# Editing a minibinder against a Deinococcus repair endonuclease

The site on the very short patch repair endonuclease from Deinococcus poses a mixed chemical problem. One stretch interleaves arginines with aliphatic side chains, while another presents tryptophans and phenylalanines bordered by lysines. A binder has to cover the nonpolar surface while accommodating the charges around it. All structures and binding outcomes described here come from computation, not measurement.

Target sequence: MPDRLTKEQRSALMGRVRQKDTAPELALRSALHRRGLRFRKNVRGLPGSPDVVFPGAKVAVFVDGDFWHGRDFAAWSAKLQPFWKAKIERNIERDRGNVADLEALGWQVLRVWEKDVKKRLPDVVEEVASLVSARRAGRRVRAGAGLDVQATVRLG

Starting minibinder, 87 residues: MEFNEGEFTNPDDILVELVRVIEAMQNGDVSDATKKYLIKVMKQGMTMKAEMEEPDDDLEEVIDIGMRVADEHGLVPELMDEMAKSQ

Predicted complex (target, then binder):
Amino acid sequence: MPDRLTKEQRSALMGRVRQKDTAPELALRSALHRRGLRFRKNVRGLPGSPDVVFPGAKVAVFVDGDFWHGRDFAAWSAKLQPFWKAKIERNIERDRGNVADLEALGWQVLRVWEKDVKKRLPDVVEEVASLVSARRAGRRVRAGAGLDVQATVRLG
Amino acid sequence: MEFNEGEFTNPDDILVELVRVIEAMQNGDVSDATKKYLIKVMKQGMTMKAEMEEPDDDLEEVIDIGMRVADEHGLVPELMDEMAKSQ
């Protein structure tokens, strides 16, 4: 008869894998730091808990997993089991709400895909830097509503 | 990392193995063998979750974490294909 895990043993197991920053998040933050950009992470109270925040410029950046946040969802969703389809649909809707809430608070929002961070990190860093620079100069840049970093990667 | 070749018969064993393989990949073990093991254990975990009468919140959470890791490494299409074979 196998031994059952206690609540304490389960909690310890879950703790080994919970709340790990992803490799793309770490790479982006490291590259932004090397570029001389000052940011904060884990800012409480902002909708959706953006991965990178520039408070002075009011720029919020999310690093999105392609599956988890539905990159090209219509193109592949028909293959999903209903449970996963519904889960990704809820994530997409939540993302839209968080962007709208941030914009209502005066923030500019960038959502960048993990694959783009991996494959085109300098381009992603330049997109972030350009938005931050424009906001500090007092211009409102149209990067959030219907546009994200993925729009720049569609130029192919 | 070490791979267990059998099928797991209870949620505690699946939870342990999912944590082991997820942690290995989070710590940089991205070998083809480790990726295949993630797919194997994820398939068994998703199957067991679907068959259980009572929800297991830890199992559901670790499956979600495993899916995010699979996504990070381009494994989701293969995992979904493997799940389709079980229908």
């Amino acid at each position: 008869m196998p031994d059952r895990l206690t609540k304490e043993q389960r909690s310890a197991l879950m703790g080994r894998v919970r709340q790990k920053d992803t490799a793309p998040e770490l790479a982006l933050r490291s590259a932004l730091h090397r570029r001389g950009l000052r940011f904060r992470k884990n800012v409480r109270g902002l909708p959706g808990s953006p991965d990178v925040v520039f408070p002075g410029a009011k720029v919020a950046v999310f690093v999105d997993g392609d599956f988890w946040h539905g990159r090209d969802f219509a193109a592949w969703s028909a293959k999903l089991q209903p449970f996963w389809k519904a889960k990704i649909e809820r994530n997409i809707e939540r993302d839209r709400g968080n962007v709208a809430d941030l914009e209502a608070l005066g923030w500019q929002v960038l959502r960048v895909w993990e694959k783009d961070v991996k494959k085109r990190l300098p381009d992603v860093v330049e997109e972030v830097a350009s938005l931050v620079s424009a906001r500090r100069a007092g211009r409102r840049v149209r990067a959030g509503a219907g546009l994200d970093v993925q729009a720049t990667v569609r130029l192919g | 990392m070490e791979f267990n070749e059998g099928e797991f018969t209870n949620p505690d064993d699946i939870l342990v193995e999912l944590v082991r393989v997820i942690e290995a990949m989070q710590n940089g073990d991205v070998s083809d063998a480790t990726k295949k093991y993630l797919i194997k254990v994820m398939k068994q975990g998703m199957t067991m979750k679907a068959e259980m009468e009572e929800p297991d919140d830890d199992l559901e959470e670790v499956i979600d974490i495993g899916m995010r890791v699979a996504d990070e490494h381009g494994l989701v299409p293969e995992l979904m294909d493997e799940m389709a074979k079980s229908q």

In the starting model, binder helix 1 lies along the target stretch from L5 to K20. Helix 3 runs from target R10 and M14 across to the aromatic residues F67, W68 and W84, which helices 2 and 4 also approach. Each variant carries one edit to the incumbent, the best design so far, and is compared with it.

## D to N at position 58

Binder D58, in helix 3, rests against target R10 and M14 and forms a salt bridge with the arginine. Replacing its carboxylate with an amide is predicted to be neutral, and the starting design remains the incumbent.

N58 keeps both neighbours and hydrogen bonds to R10. That bond may be an adequate substitute, particularly as binder D12 and D56 also offer the arginine negative charge.

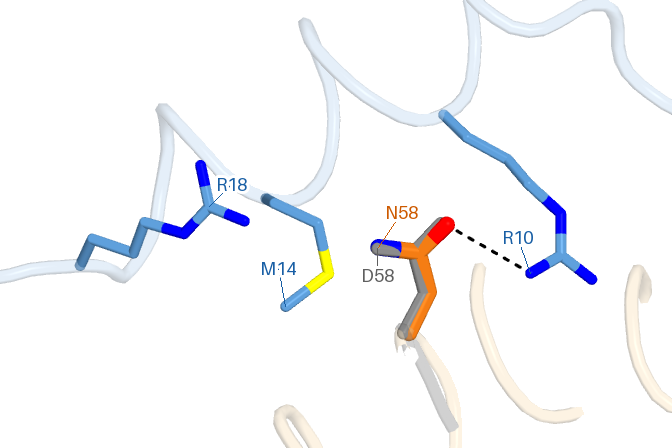
D to N at position 58, with the old side chain in gray, the new one in orange and target R10, M14 and R18 in blue. Throughout, dashed lines are the polar contacts of just the one model drawn; the text goes by what most predictions agree on, which may be fewer bonds.

## D to Q at position 12

In helix 1, binder D12 pairs with target R10, touches L5 and hydrogen bonds to the L5 backbone. With glutamine here, predicted affinity is about the same, so the edit is not kept.

Q12 gives up those polar interactions and lies against target D3 and L5, while binder D13 gains a salt bridge to target R4. The gains and losses plausibly cancel.

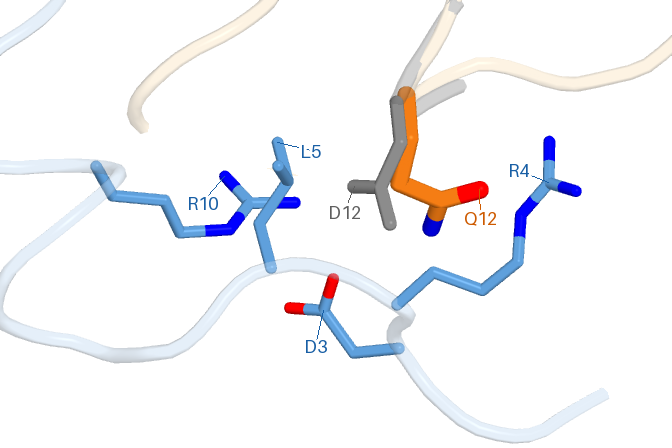
D to Q at position 12, beside target D3, R4, L5 and R10.

## M to F at position 46

Binder M46 reaches from helix 2 to target W84. The phenylalanine variant ranks worse and is set aside.

F46 touches target W68 and F83 as well as W84, and helix 4 gains contacts with the aromatic patch. However, binder I63 loses target W84, binder R68 loses target W68, and binder Q26 no longer lies against target V17. The rigid ring may win its contacts at the expense of the surrounding fit.

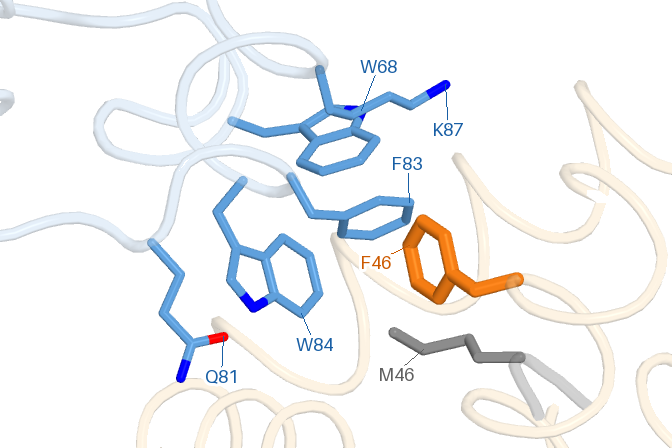
M to F at position 46, among target W68, Q81, F83, W84 and K87.

## Q to S at position 87

The binder's C-terminal residue, Q87, only grazes target Q81. Shortening it to serine is predicted to be tolerated, with no gain that would displace the incumbent.

S87 has no persistent contact with the target, and there was probably little to lose.

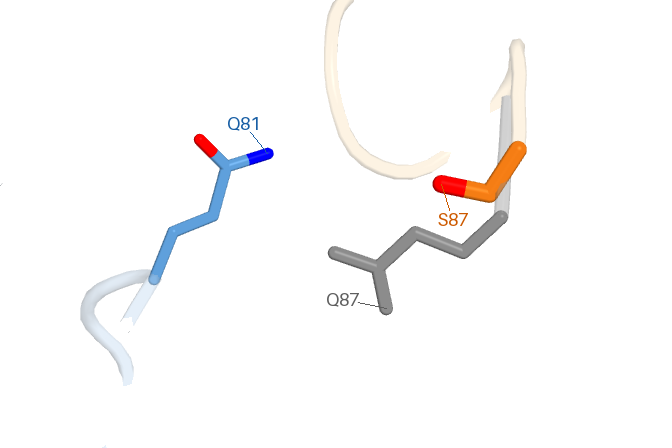
Q to S at position 87, shown with target Q81.

## Q to R at position 26

Binder Q26, in helix 1, contacts target V17 and K20 and hydrogen bonds to the V17 backbone. Arginine leaves predicted affinity essentially unchanged and is not carried forward.

R26 preserves the hydrogen bond and now leans on target Q19. Either side chain can donate to a backbone carbonyl, which may be why they are interchangeable here.

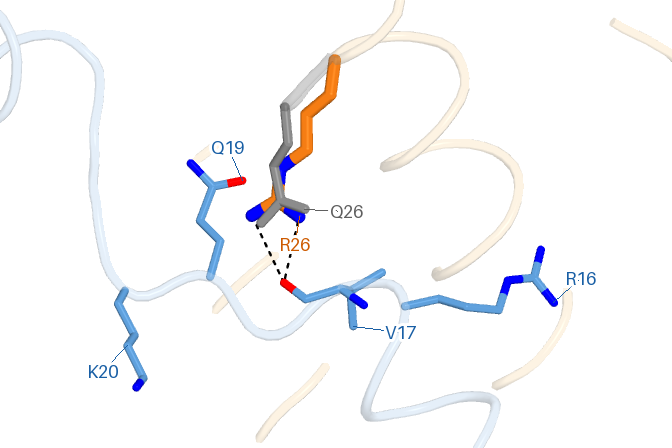
Q to R at position 26, near target R16, V17, Q19 and K20.

## E to F at position 72

In helix 3, binder E72 makes backbone-mediated hydrogen bonds with target A23 and K118. The change to phenylalanine is predicted to be neutral, and the incumbent stands.

The ring settles against target A23, P24 and K118 without those bonds. Nonpolar contact apparently makes up for the polar interactions it replaces.

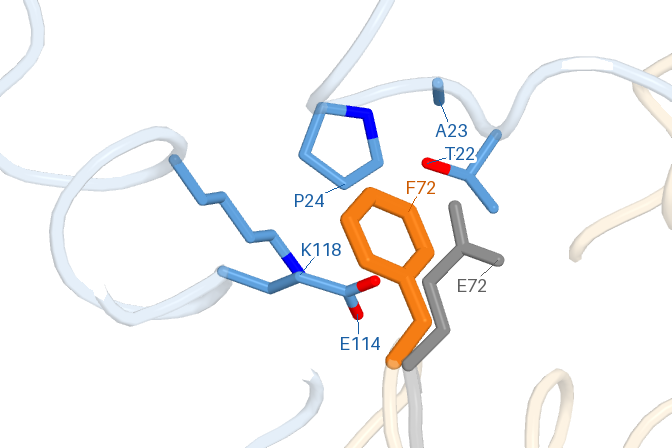
E to F at position 72, with target T22, A23, P24, E114 and K118.

## M to H at position 67

Binder M67 projects from helix 3 into the cluster of target F67, W68 and W84. Histidine here is predicted to weaken binding, so methionine stays.

H67 still touches target W68 and W84 and adds a backbone hydrogen bond with W68, but it loses F67. Binder I63 and D64 also lose packing against the tryptophans, although helix 4 gains some aromatic contact. A flexible, nonpolar methionine probably fits among these rings better than a polar imidazole does.

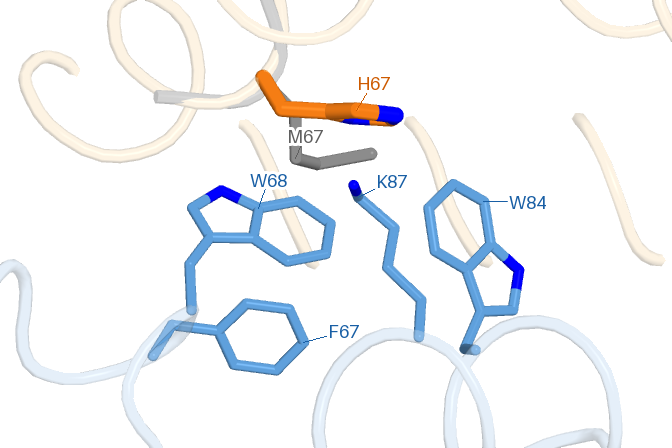
M to H at position 67, alongside target F67, W68, W84 and K87.

## Q to H at position 87

This variant puts histidine at the binder's C terminus, where Q87 makes only marginal contact with target Q81. It ranks about level with the incumbent and is not adopted.

Like serine, histidine finds no stable partner, suggesting that the terminus contributes little in this pose.

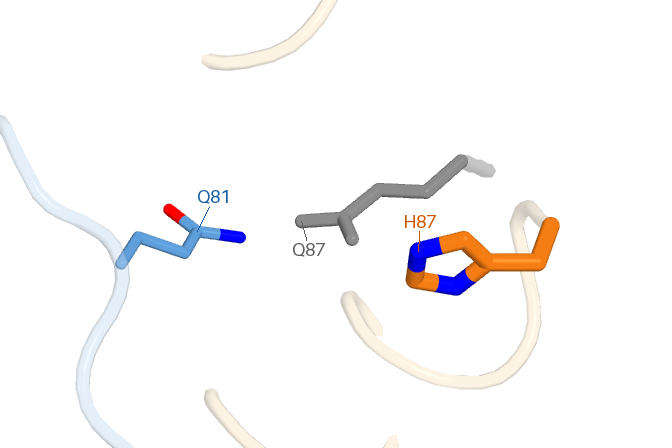
Q to H at position 87, shown with target Q81.

## E to V at position 23

Binder E23, in helix 1, lies along target R16 and forms a salt bridge with it. Valine is predicted to strengthen binding, and this variant becomes the incumbent.

V23 keeps the contact with R16 without the charge pairing, and the interface adjusts well beyond it. In helix 2, binder M46 gains a backbone hydrogen bond with target W84, binder T47 hydrogen bonds to target Q81, and binder K49 meets W84. Meanwhile binder Q26 releases target V17, and binder M67 leaves W84.

An exposed salt bridge often yields little net energy because both partners must shed water. The benefit may come from closer engagement of helix 2, though the contacts do not show how valine brings that about.

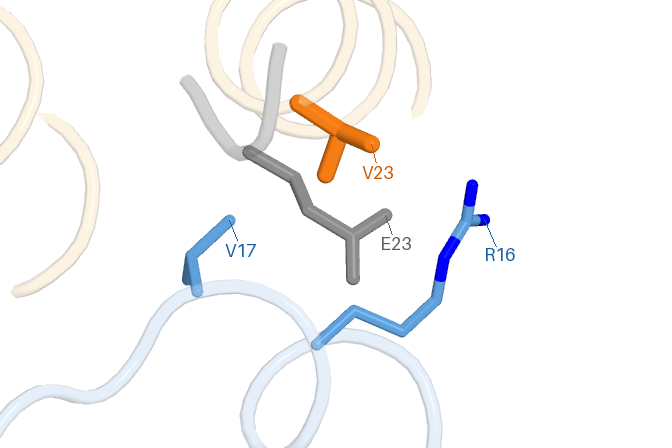
E to V at position 23, next to target R16 and V17.

## A to L at position 50

In the incumbent carrying V23, binder A50 of helix 2 sits against target Q81 and F83. Predicted affinity is far lower with leucine, and the edit is dropped.

L50 additionally reaches target W84, but binder T47 loses its hydrogen bond to Q81, and binder E60 comes away from target F83 and W84. The larger side chain probably acts as a wedge where alanine allows a close approach.

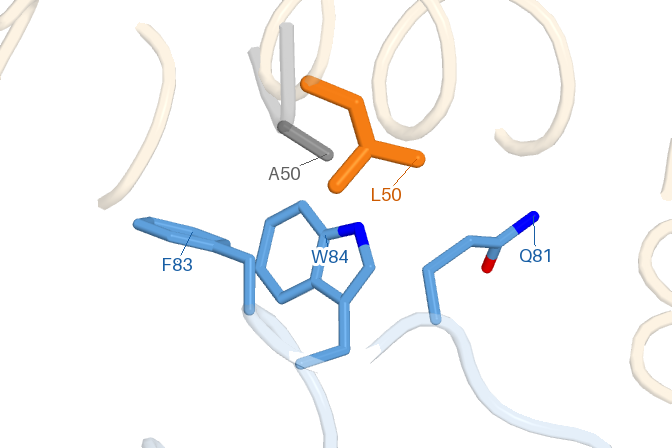
A to L at position 50, facing target Q81, F83 and W84.

## V to W at position 19

Binder V19, in helix 1, nestles among target L13, R16 and V17. Tryptophan is predicted to be severely damaging, so valine is retained.

W19 has the same neighbours, and binder D64 loses its backbone hydrogen bond with target W68. These changes hardly explain so large a penalty, but the indole may be too bulky for a space that suits valine.

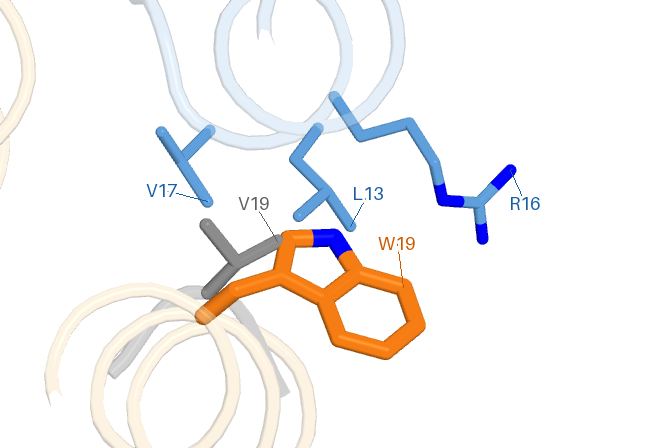
V to W at position 19, among target L13, R16 and V17.

## E to I at position 60

From helix 3, binder E60 lies across target F83 and W84 and pairs with K87. The isoleucine variant ranks worse, leaving the incumbent in place.

I60 makes no lasting target contact. The links that binder M46, T47 and K49 gained with V23 disappear, while helix 1 picks up contacts with target V17 and R18. Glutamate seems to suit this spot because its methylenes can meet the rings while its carboxylate reaches the lysine.

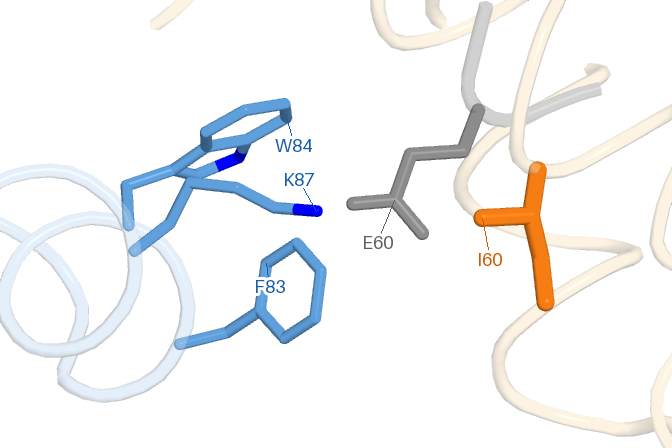
E to I at position 60, with target F83, W84 and K87.

## I to K at position 65

Binder I65, in helix 3, makes a nonpolar contact with target V17. Lysine is predicted to be strongly deleterious and is not kept.

K65 touches target V17 and T22 and hydrogen bonds to the backbones of V17 and K20. The binder shifts its pose, gaining helix 1 contacts but losing helix 2 interactions with target Q81, F83 and W84. Satisfying the charged amine may draw the binder away from its fit on the aromatic patch.

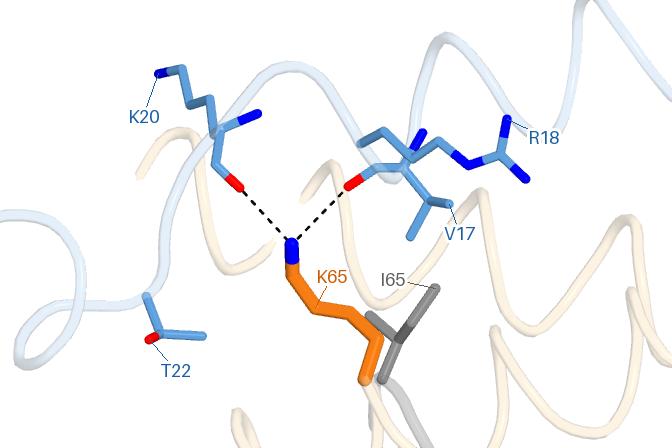
I to K at position 65, near target V17, R18, K20 and T22.

## D to E at position 64

Binder D64, also in helix 3, touches target W68, shares a backbone hydrogen bond with it and forms a salt bridge with K87. Lengthening it to glutamate is predicted to be beneficial, and E64 joins V23 in a new incumbent.

E64 preserves these interactions and also lies against target K87, although binder I63 loses contact with target W68. The extra methylene probably improves the fit along the lysine while keeping the charges paired.

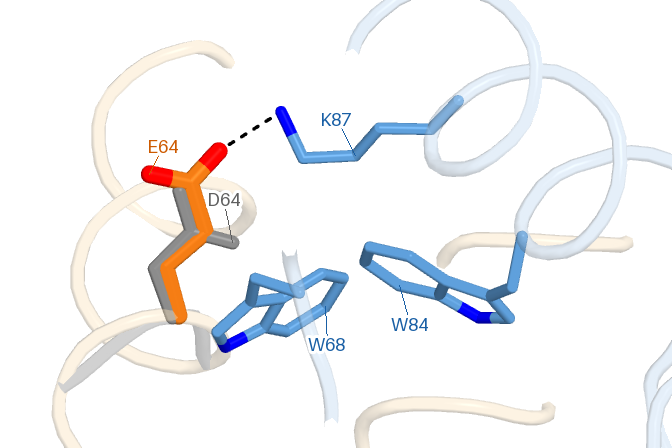
D to E at position 64, beside target W68, W84 and K87.

## E to H at position 61

Binder E61, in helix 3, contacts target M14 and R18, making a salt bridge with the latter. Histidine makes no appreciable difference to predicted affinity, so the incumbent keeps glutamate.

H61 retains only M14. Binder L15 gains target L13, and binder D58 loses its packing against target R10. The pairing with R18 appears dispensable, or else is offset by these adjustments.

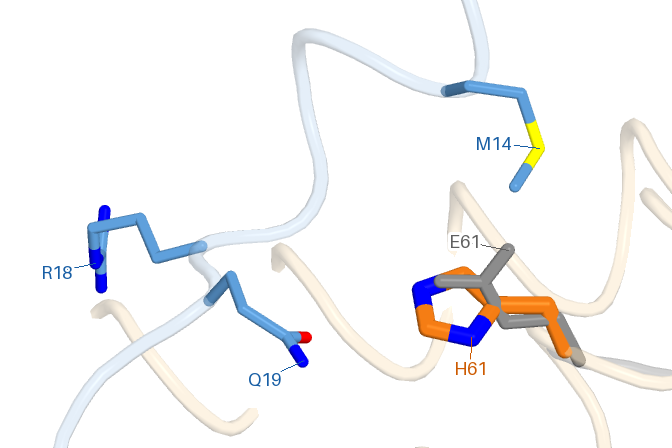
E to H at position 61, with target M14, R18 and Q19.

## The design with E to V at position 23 and D to E at position 64

The best design carries these two edits. It ranks far better than the start, and its interface is modelled with confidence.

Final sequence: MEFNEGEFTNPDDILVELVRVIVAMQNGDVSDATKKYLIKVMKQGMTMKAEMEEPDDDLEEVIEIGMRVADEHGLVPELMDEMAKSQ

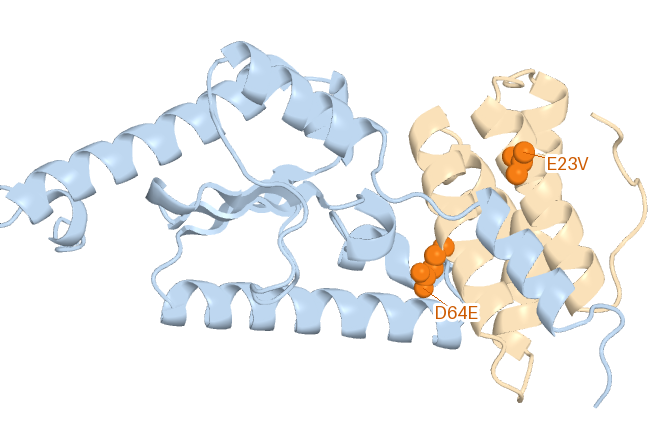
The final complex, with the target in pale blue, the binder in pale orange and binder V23 and E64 as orange spheres.

## What this target wants from a binder

Along target L13, R16 and V17, the predictions favor modestly sized aliphatic side chains: binder V19, V23 and I65. At the target's aromatic patch, they favor flexible methionines at binder positions 46 and 67 and a small residue at 50. Glutamates at binder positions 60 and 64 suit the edge of that patch, where they can touch the rings and pair with target K87.

Other charge pairs seem to matter less, since the acids at binder positions 12, 58 and 61 can each be replaced at little predicted cost. Positions 26, 72 and 87 also accept the substitutions tried.

The predictions argue against bulk at binder positions 19 and 50, rings at 46 and 67, a positive charge at 65 and a branched hydrophobe at 60. They favor keeping helices 2 and 3 seated against target W68, Q81, F83 and W84 over adding local contacts that disturb that fit.